# Minibinder mutations against a ParB/Sulfiredoxin domain-containing protein

The target is a ParB/Sulfiredoxin domain-containing protein.

Target sequence: MMTEPTNRRAMNGLRRMSTMSWELVEVACLRPHEQTLPWRVEEMVEKIQRNKYFHKPLLVDRSTMTILDGHHRHQASLRLGLKRVPAMVFDYQEDERIVVEAWPPTPRGSVSKALVVQMAENGLLMEPKSSKHSIHVDIPRLRIPLEALTS

Starting binder: MSEEELEDAAFEEFQKEMLANALDDDEDEEVTPEYIAKYSEELREYFELYRDYYIERYKKKHLERNQ

Co-folded model of the target and the binder:
């Protein structure tokens, strides 16, 4: 009788790491804080269309729906007409597992979590790749069919 | 190192890091010389927005190692 998780002995038990769960979020609710690179958006659209599935969750702040990572996938989602995307949703300002630093610099110095959220809430965008988020949690690989995301 | 050589080195480092960050969403993609060459002009535009910063970052990294 296979009543236990079928992969307990192969995956999570061997690594002794907790995987953070992901959920589908509405694309229209997401607030970017960073500009995108035009050529990378085009590459991302082509990749997602070729694959026919969405491959990696965005990282999002729970309280503000600020995009922390995944701006190019967000733009691609808009172009593809997707209604939802997978996301790992953090209590960003309190979560020590995610940190942010400036890269490249803003004209005014460092980047903080508060600034990231402030930019998103005010509809303002940093230059591309101004913030660099480092994550100390495994990001799952996904194969969510695009047809599941258009409704 | 001449000023021109320093700027060229800072730009090369910038290209590699910017493209590595841009490709972070695909497990099979690597920054190759061909990919760098493909977007070099666009990357120059972004580098120039904060030229002094990238040059100073590069100097600080190399001055620490050369002291």

None of these binders has been made or assayed; all structures and binding outcomes are computed predictions.

## Round 1: L23V/Y46N

Introduced into the starting binder, L23V/Y46N severely compromises predicted affinity. Binder Leu23 only grazes target Arg40, whereas Tyr46 rests against target Leu37, Trp39 and Pro128. Asparagine is probably too small and polar for that patch, but the variant cannot be placed reliably, and either mutation could contribute. The starting design remains the template, the best design so far.

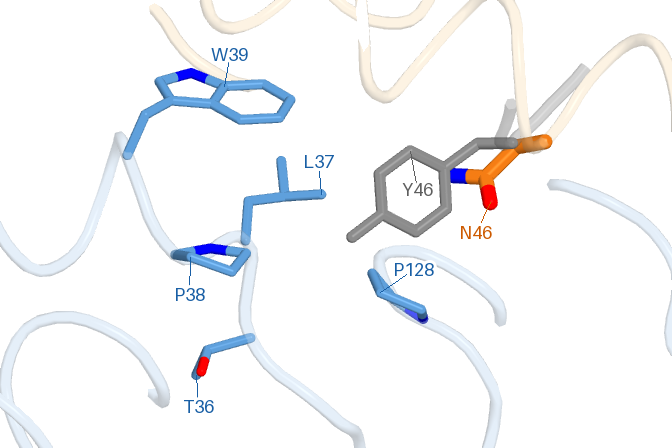
Y46N overlaid on the template's pose, with the old side chain gray, the new one orange, and target residues including Leu37, Trp39 and Pro128 blue. The close-ups each come from a single predicted structure, whose polar contacts are dashed; some don't hold up in repeat predictions, and the text doesn't count them.

## Round 2: E17Y/Y39M

With E17Y/Y39M, the binder is expected to bind less avidly. In the template, Glu17 lies against target Trp103, while Tyr39 contacts target Trp39 and hydrogen-bonds to target Glu43. Methionine cannot supply that bond, a possible cause, although the variant's binding mode is uncertain. Neither mutation is kept.

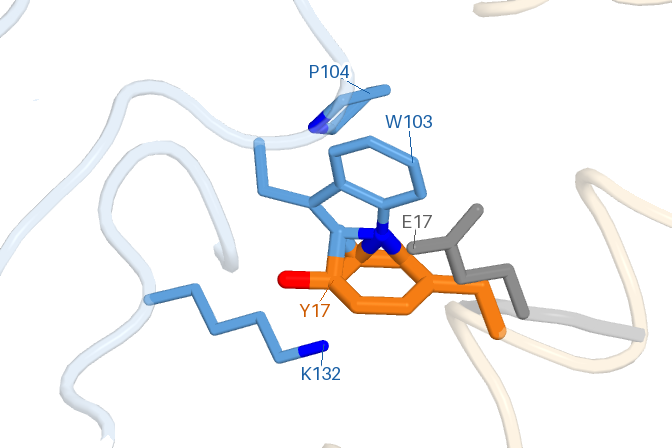
E17Y beside target Trp103, Pro104 and Lys132.

## Round 3: F14L/Y46V

Variant F14L/Y46V is predicted to be affinity-lowering and is dropped. Binder Phe14 has no persistent target contact here, and the variant yields no dependable pose. Shrinking binder Tyr46 may again uncover the nonpolar patch around target Leu37, though an effect of F14L cannot be excluded.

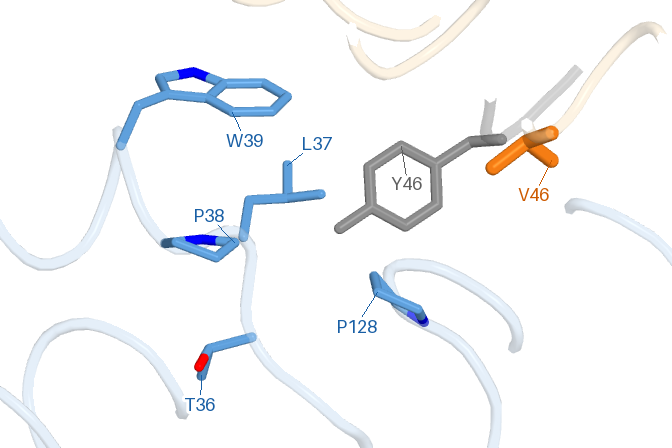
Y46V overlaid on the template's pose, near target Leu37, Trp39 and Pro128.

## Round 4: Y35F/Y54E

The model suggests that Y35F/Y54E leaves affinity far lower than before, so the template stands. Y35F removes the hydroxyl suited to bonding with target Glu43, and Y54E puts a charge where a ring covers target Pro104 and Pro105. Either could be costly; no trustworthy complex emerges to distinguish them.

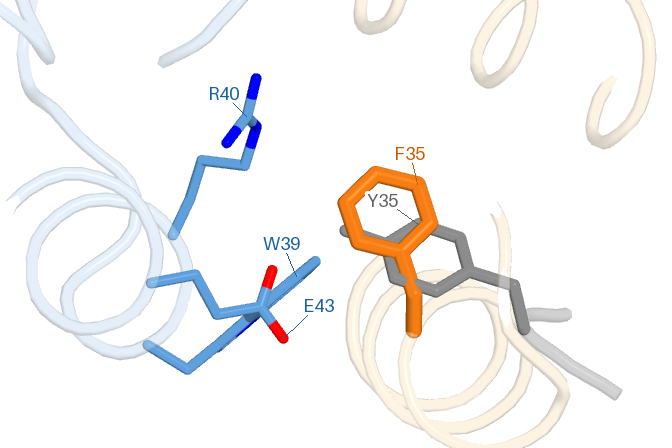
Y35F with target Trp39, Arg40 and Glu43.

## Round 5: A22V/Y54F

Modelling A22V/Y54F suggests much better binding, and the variant becomes the template. Binder Ala22 makes a backbone hydrogen bond to target Arg40; the larger Val22 instead nestles against target Arg40 and Lys129, whose long side chains offer nonpolar surface. Binder Phe54 keeps the contact with target Pro105 but not Pro104.

Elsewhere, binder Tyr46 gains a hydrogen bond to the backbone of target Pro128, and Tyr50 to target Glu127, while Asn21 loses its backbone bond to target Lys129. A snugger fit may explain the gain, but neither mutation can be credited alone.

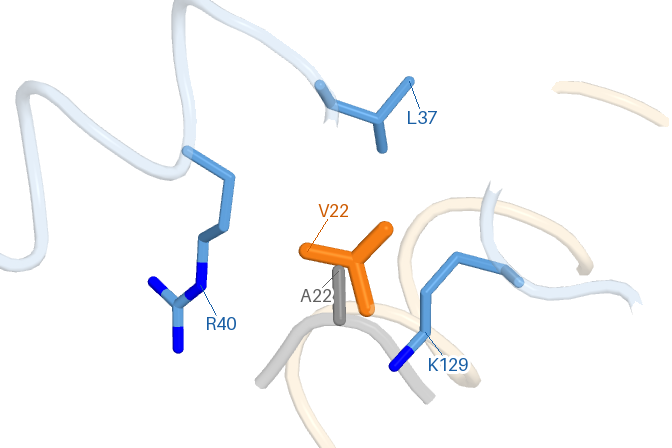
A22V among target Leu37, Arg40 and Lys129.

## Round 6: M18N/N21M

For predicted binding, M18N/N21M is highly detrimental and is discarded. Binder Met18 and Asn21 both lean on target Trp103 and Lys129. Swapping them leaves no well-defined pose, suggesting that the placement of polar and nonpolar groups along the binder's first helix matters.

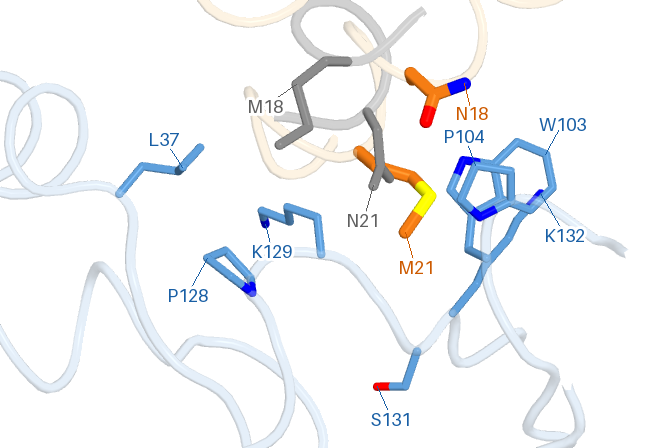
M18N/N21M near target Trp103, Pro104, Pro128 and Lys129.

## Round 7: Y35F/Y50Q

Introduced into the template, Y35F/Y50Q gives a badly compromised computed affinity and is not kept. Binder Tyr35 again loses the hydroxyl facing target Glu43. Binder Tyr50 covers target Pro107 and hydrogen-bonds to target Glu127; glutamine can form hydrogen bonds but has no ring to lay against proline. With the variant's placement unresolved, both explanations are tentative.

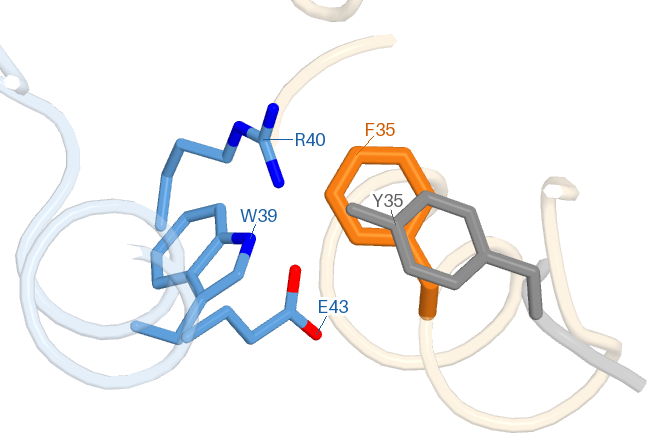
Y35F beside target Trp39, Arg40 and Glu43.

## Round 8: Y39R/R65E

With Y39R/R65E, the binder is predicted to bind more avidly, and both mutations join the template. Binder Arg39 still lies against target Trp39 and Glu43, but replaces tyrosine's hydrogen bond to the glutamate with a salt bridge. Binder Met18 loses contact with target Trp103, and Tyr50 its bond to target Glu127. Binder loop position 65 has no lasting contact before or after, so the salt bridge is a plausible cause, though this round does not isolate it.

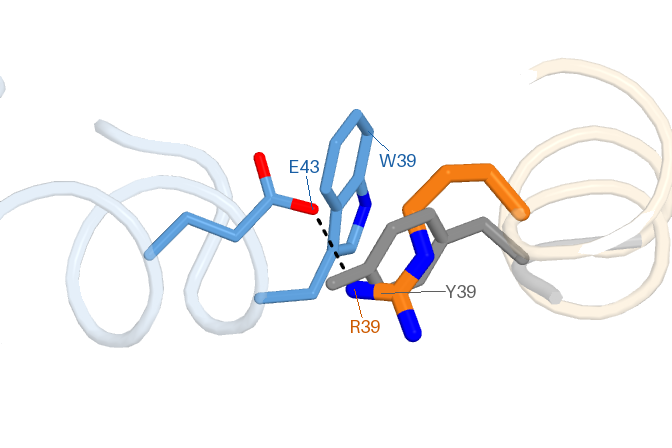
Y39R with target Trp39 and Glu43.

## Round 9: D26N/L43Y

Variant D26N/L43Y is computed to be strongly affinity-lowering and is set aside. Asp26, in the loop between the binder's helices, forms a salt bridge with target Lys47 that neutral asparagine cannot retain. Binder Leu43 just brushes target Trp39, and tyrosine might crowd that spot. No reliable pose is available to check either idea.

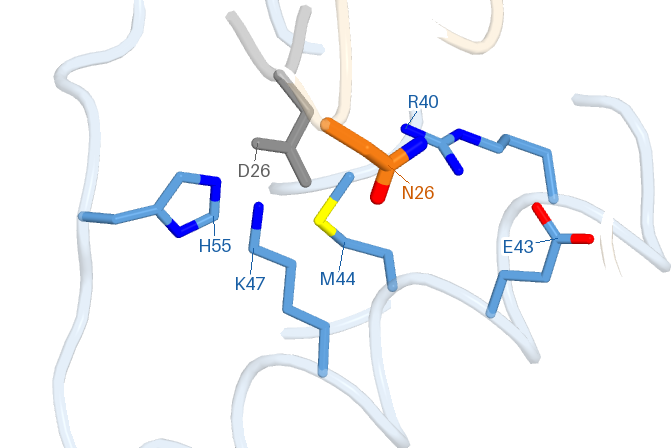
D26N overlaid on the template's pose, near target Met44, Lys47 and His55.

## Round 10: L23Y

The model suggests that L23Y leaves affinity much lower, and the template keeps leucine. Its faint contact with target Arg40 disappears with tyrosine. Binder Asp25 gains a salt bridge to target Arg73, but binder Glu29 comes close to the like-charged target Glu43. Repulsion may contribute, although the contacts do not fully explain so large a loss.

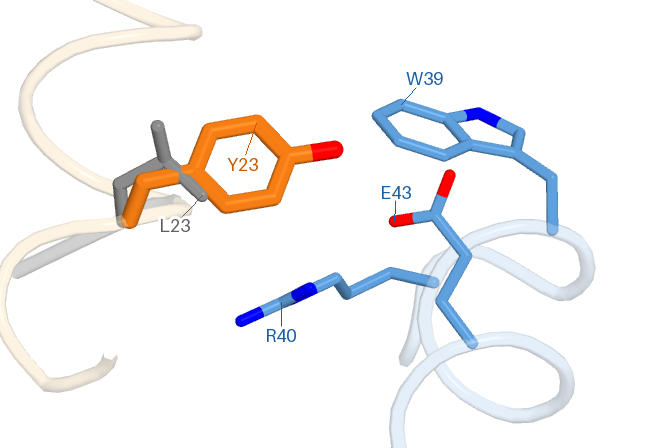
L23Y near target Trp39, Arg40 and Glu43.

## Round 11: R39M

Modelling R39M suggests far poorer binding, so arginine stays. Binder Met39 still touches target Trp39 but loses both packing and charge pairing with target Glu43. A new salt bridge from binder Glu29 to target Lys47 apparently cannot compensate. This single mutation supports the inference from rounds 2 and 8 that this position needs to engage the target's glutamate.

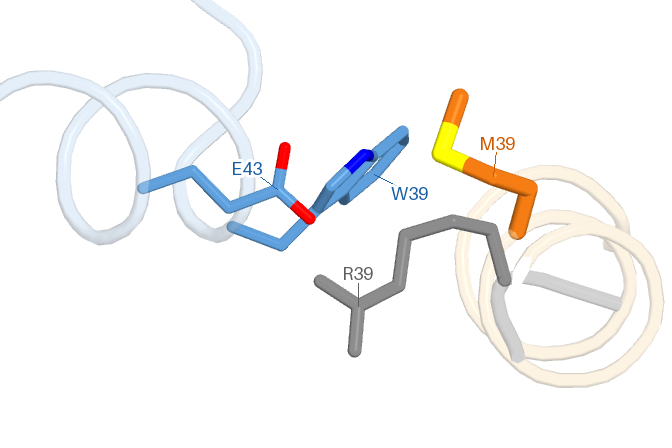
R39M with target Trp39 and Glu43.

## Round 12: E17D/L19K

For modelled binding, E17D/L19K is very detrimental and is not adopted. Binder Glu17 only skims target Trp103, while Leu19 sits against target Trp39; neither replacement holds a contact. Binder Val22 also slips off target Arg40. The lost packing seems to outweigh new salt bridges from binder Asp28 to target Arg141 and binder Glu29 to target Lys47.

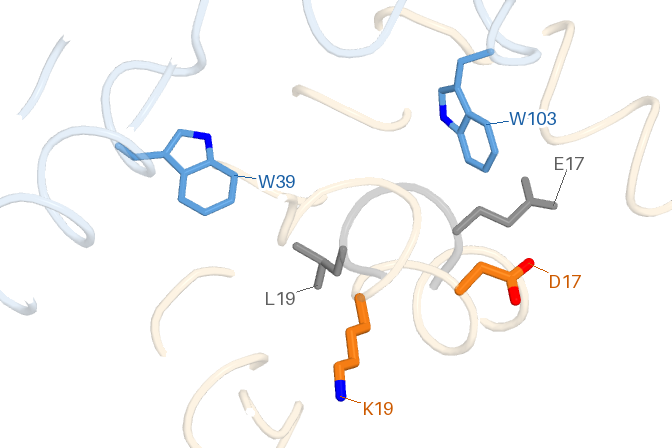
E17D/L19K with target Trp39 and Trp103.

## Round 13: N21D/Y35R

Introduced into the binder, N21D/Y35R sharply reduces predicted affinity, and the template is unchanged. N21D adds a charge where the binder meets target Trp103 and Lys129, and Y35R removes the ring and hydroxyl engaging target Glu43. Each new charge has a potential partner nearby, yet no convincing complex forms, so opposite charges alone appear insufficient.

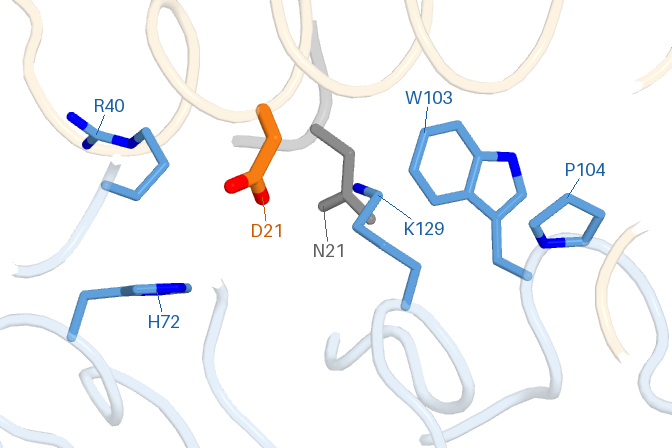
N21D near target Arg40, Trp103 and Lys129.

## Round 14: E29D

With E29D, the binder is expected to bind more avidly, making this the new template. The shorter loop residue keeps its salt bridge to target Arg40. Binder Glu17 now reaches target Pro105, Val22 reaches target Leu37, and Asn21 hydrogen-bonds to the backbone of target Pro104. Binder Asn21 and Tyr46 give up packing against target Lys129 and Pro128, respectively. The benefit may come from a small reseating of the binder.

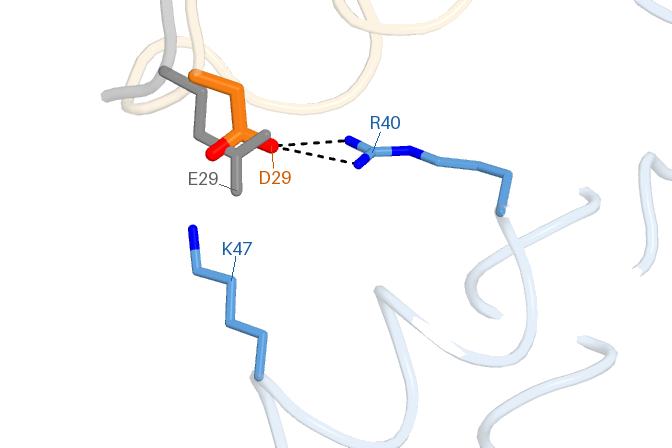
E29D with target Arg40 and Lys47.

## Round 15: D26L/Y46G

Variant D26L/Y46G is predicted to be severely affinity-lowering and is dropped. Leucine cannot reproduce binder Asp26's salt bridge to target Lys47 or its polar pairing with target His55. Binder Tyr46 now only lightly touches target Thr106, Pro107, Glu127 and Pro128, but glycine could destabilize the binder's second helix. The variant's own pose is undetermined.

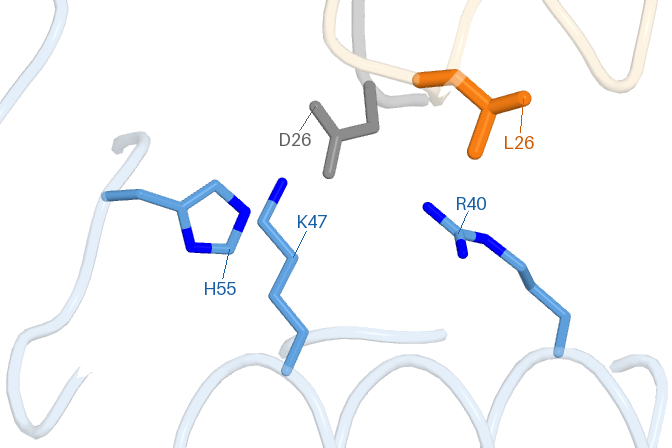
D26L near target Arg40, Lys47 and His55.

## Round 16: L19H

The model suggests that L19H leaves affinity far lower, so leucine is retained. Histidine loses the contact with target Trp39. Binder Phe14 and Met18 also leave target Pro105, and Asn21 loses its hydrogen bond to target Trp103. New contacts join binder Met18, Asp29 and Tyr35 to target Trp103, Lys47 and Trp39, respectively, without making up the difference. Together with round 12, this suggests that binder Leu19 helps seat the first helix.

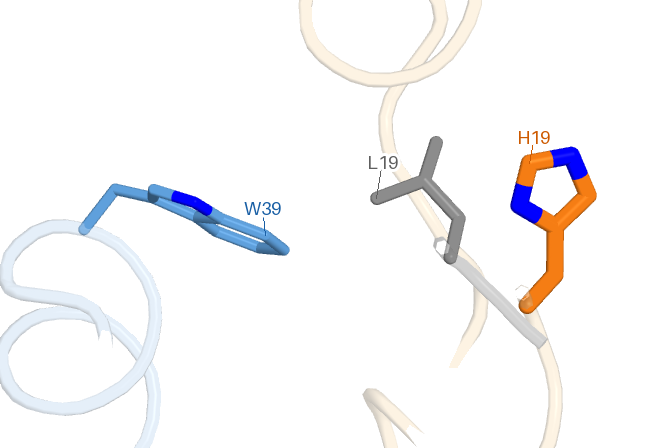
L19H beside target Trp39.

## The design with A22V/E29D/Y39R/Y54F/R65E

The best design combines the mutations of rounds 5, 8 and 14. It has a confidently modelled interface and is predicted to bind far better than the starting binder.

Final binder: MSEEELEDAAFEEFQKEMLANVLDDDEDDEVTPEYIAKRSEELREYFELYRDYFIERYKKKHLEENQ

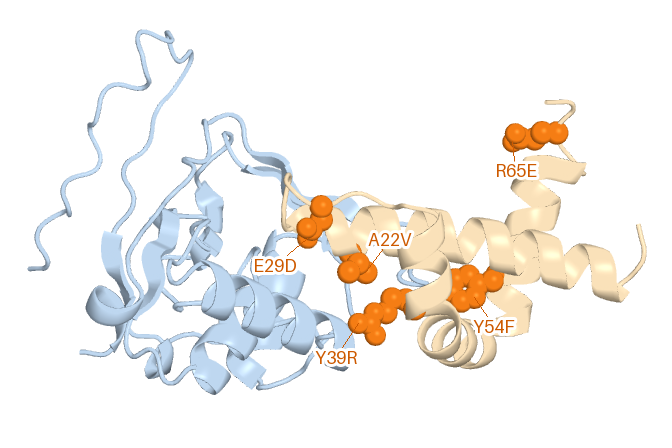
The final complex, with the target pale blue, the binder pale orange, and side chains that differ from the start as orange spheres.

## What the target wants from a binder

The predictions favor nonpolar packing around target Leu37 and Trp39, supplied by binder Leu19 and Val22. They also favor covering target Pro105 and Pro107 with binder Phe14, Met18, Tyr50, Tyr53 and Phe54, while binder Asn21 hydrogen-bonds to target Trp103 and the Pro104 backbone.

The favored charge pattern pairs the binder's acidic stretch, Asp25 to Asp29, with target Arg40, Lys47 and Arg141, and aspartate is preferred to glutamate at position 29. Target Glu43 is best met by binder Arg39 alongside Tyr35.

Single mutations argue against histidine at binder position 19, tyrosine at 23 and methionine at 39. Paired mutations suggest, less firmly, that a design should avoid neutralizing binder Asp26, shrinking Tyr46, replacing Tyr35 or Tyr50, or putting an acid at 54. Extra salt bridges do not appear to repay lost packing against target Trp39.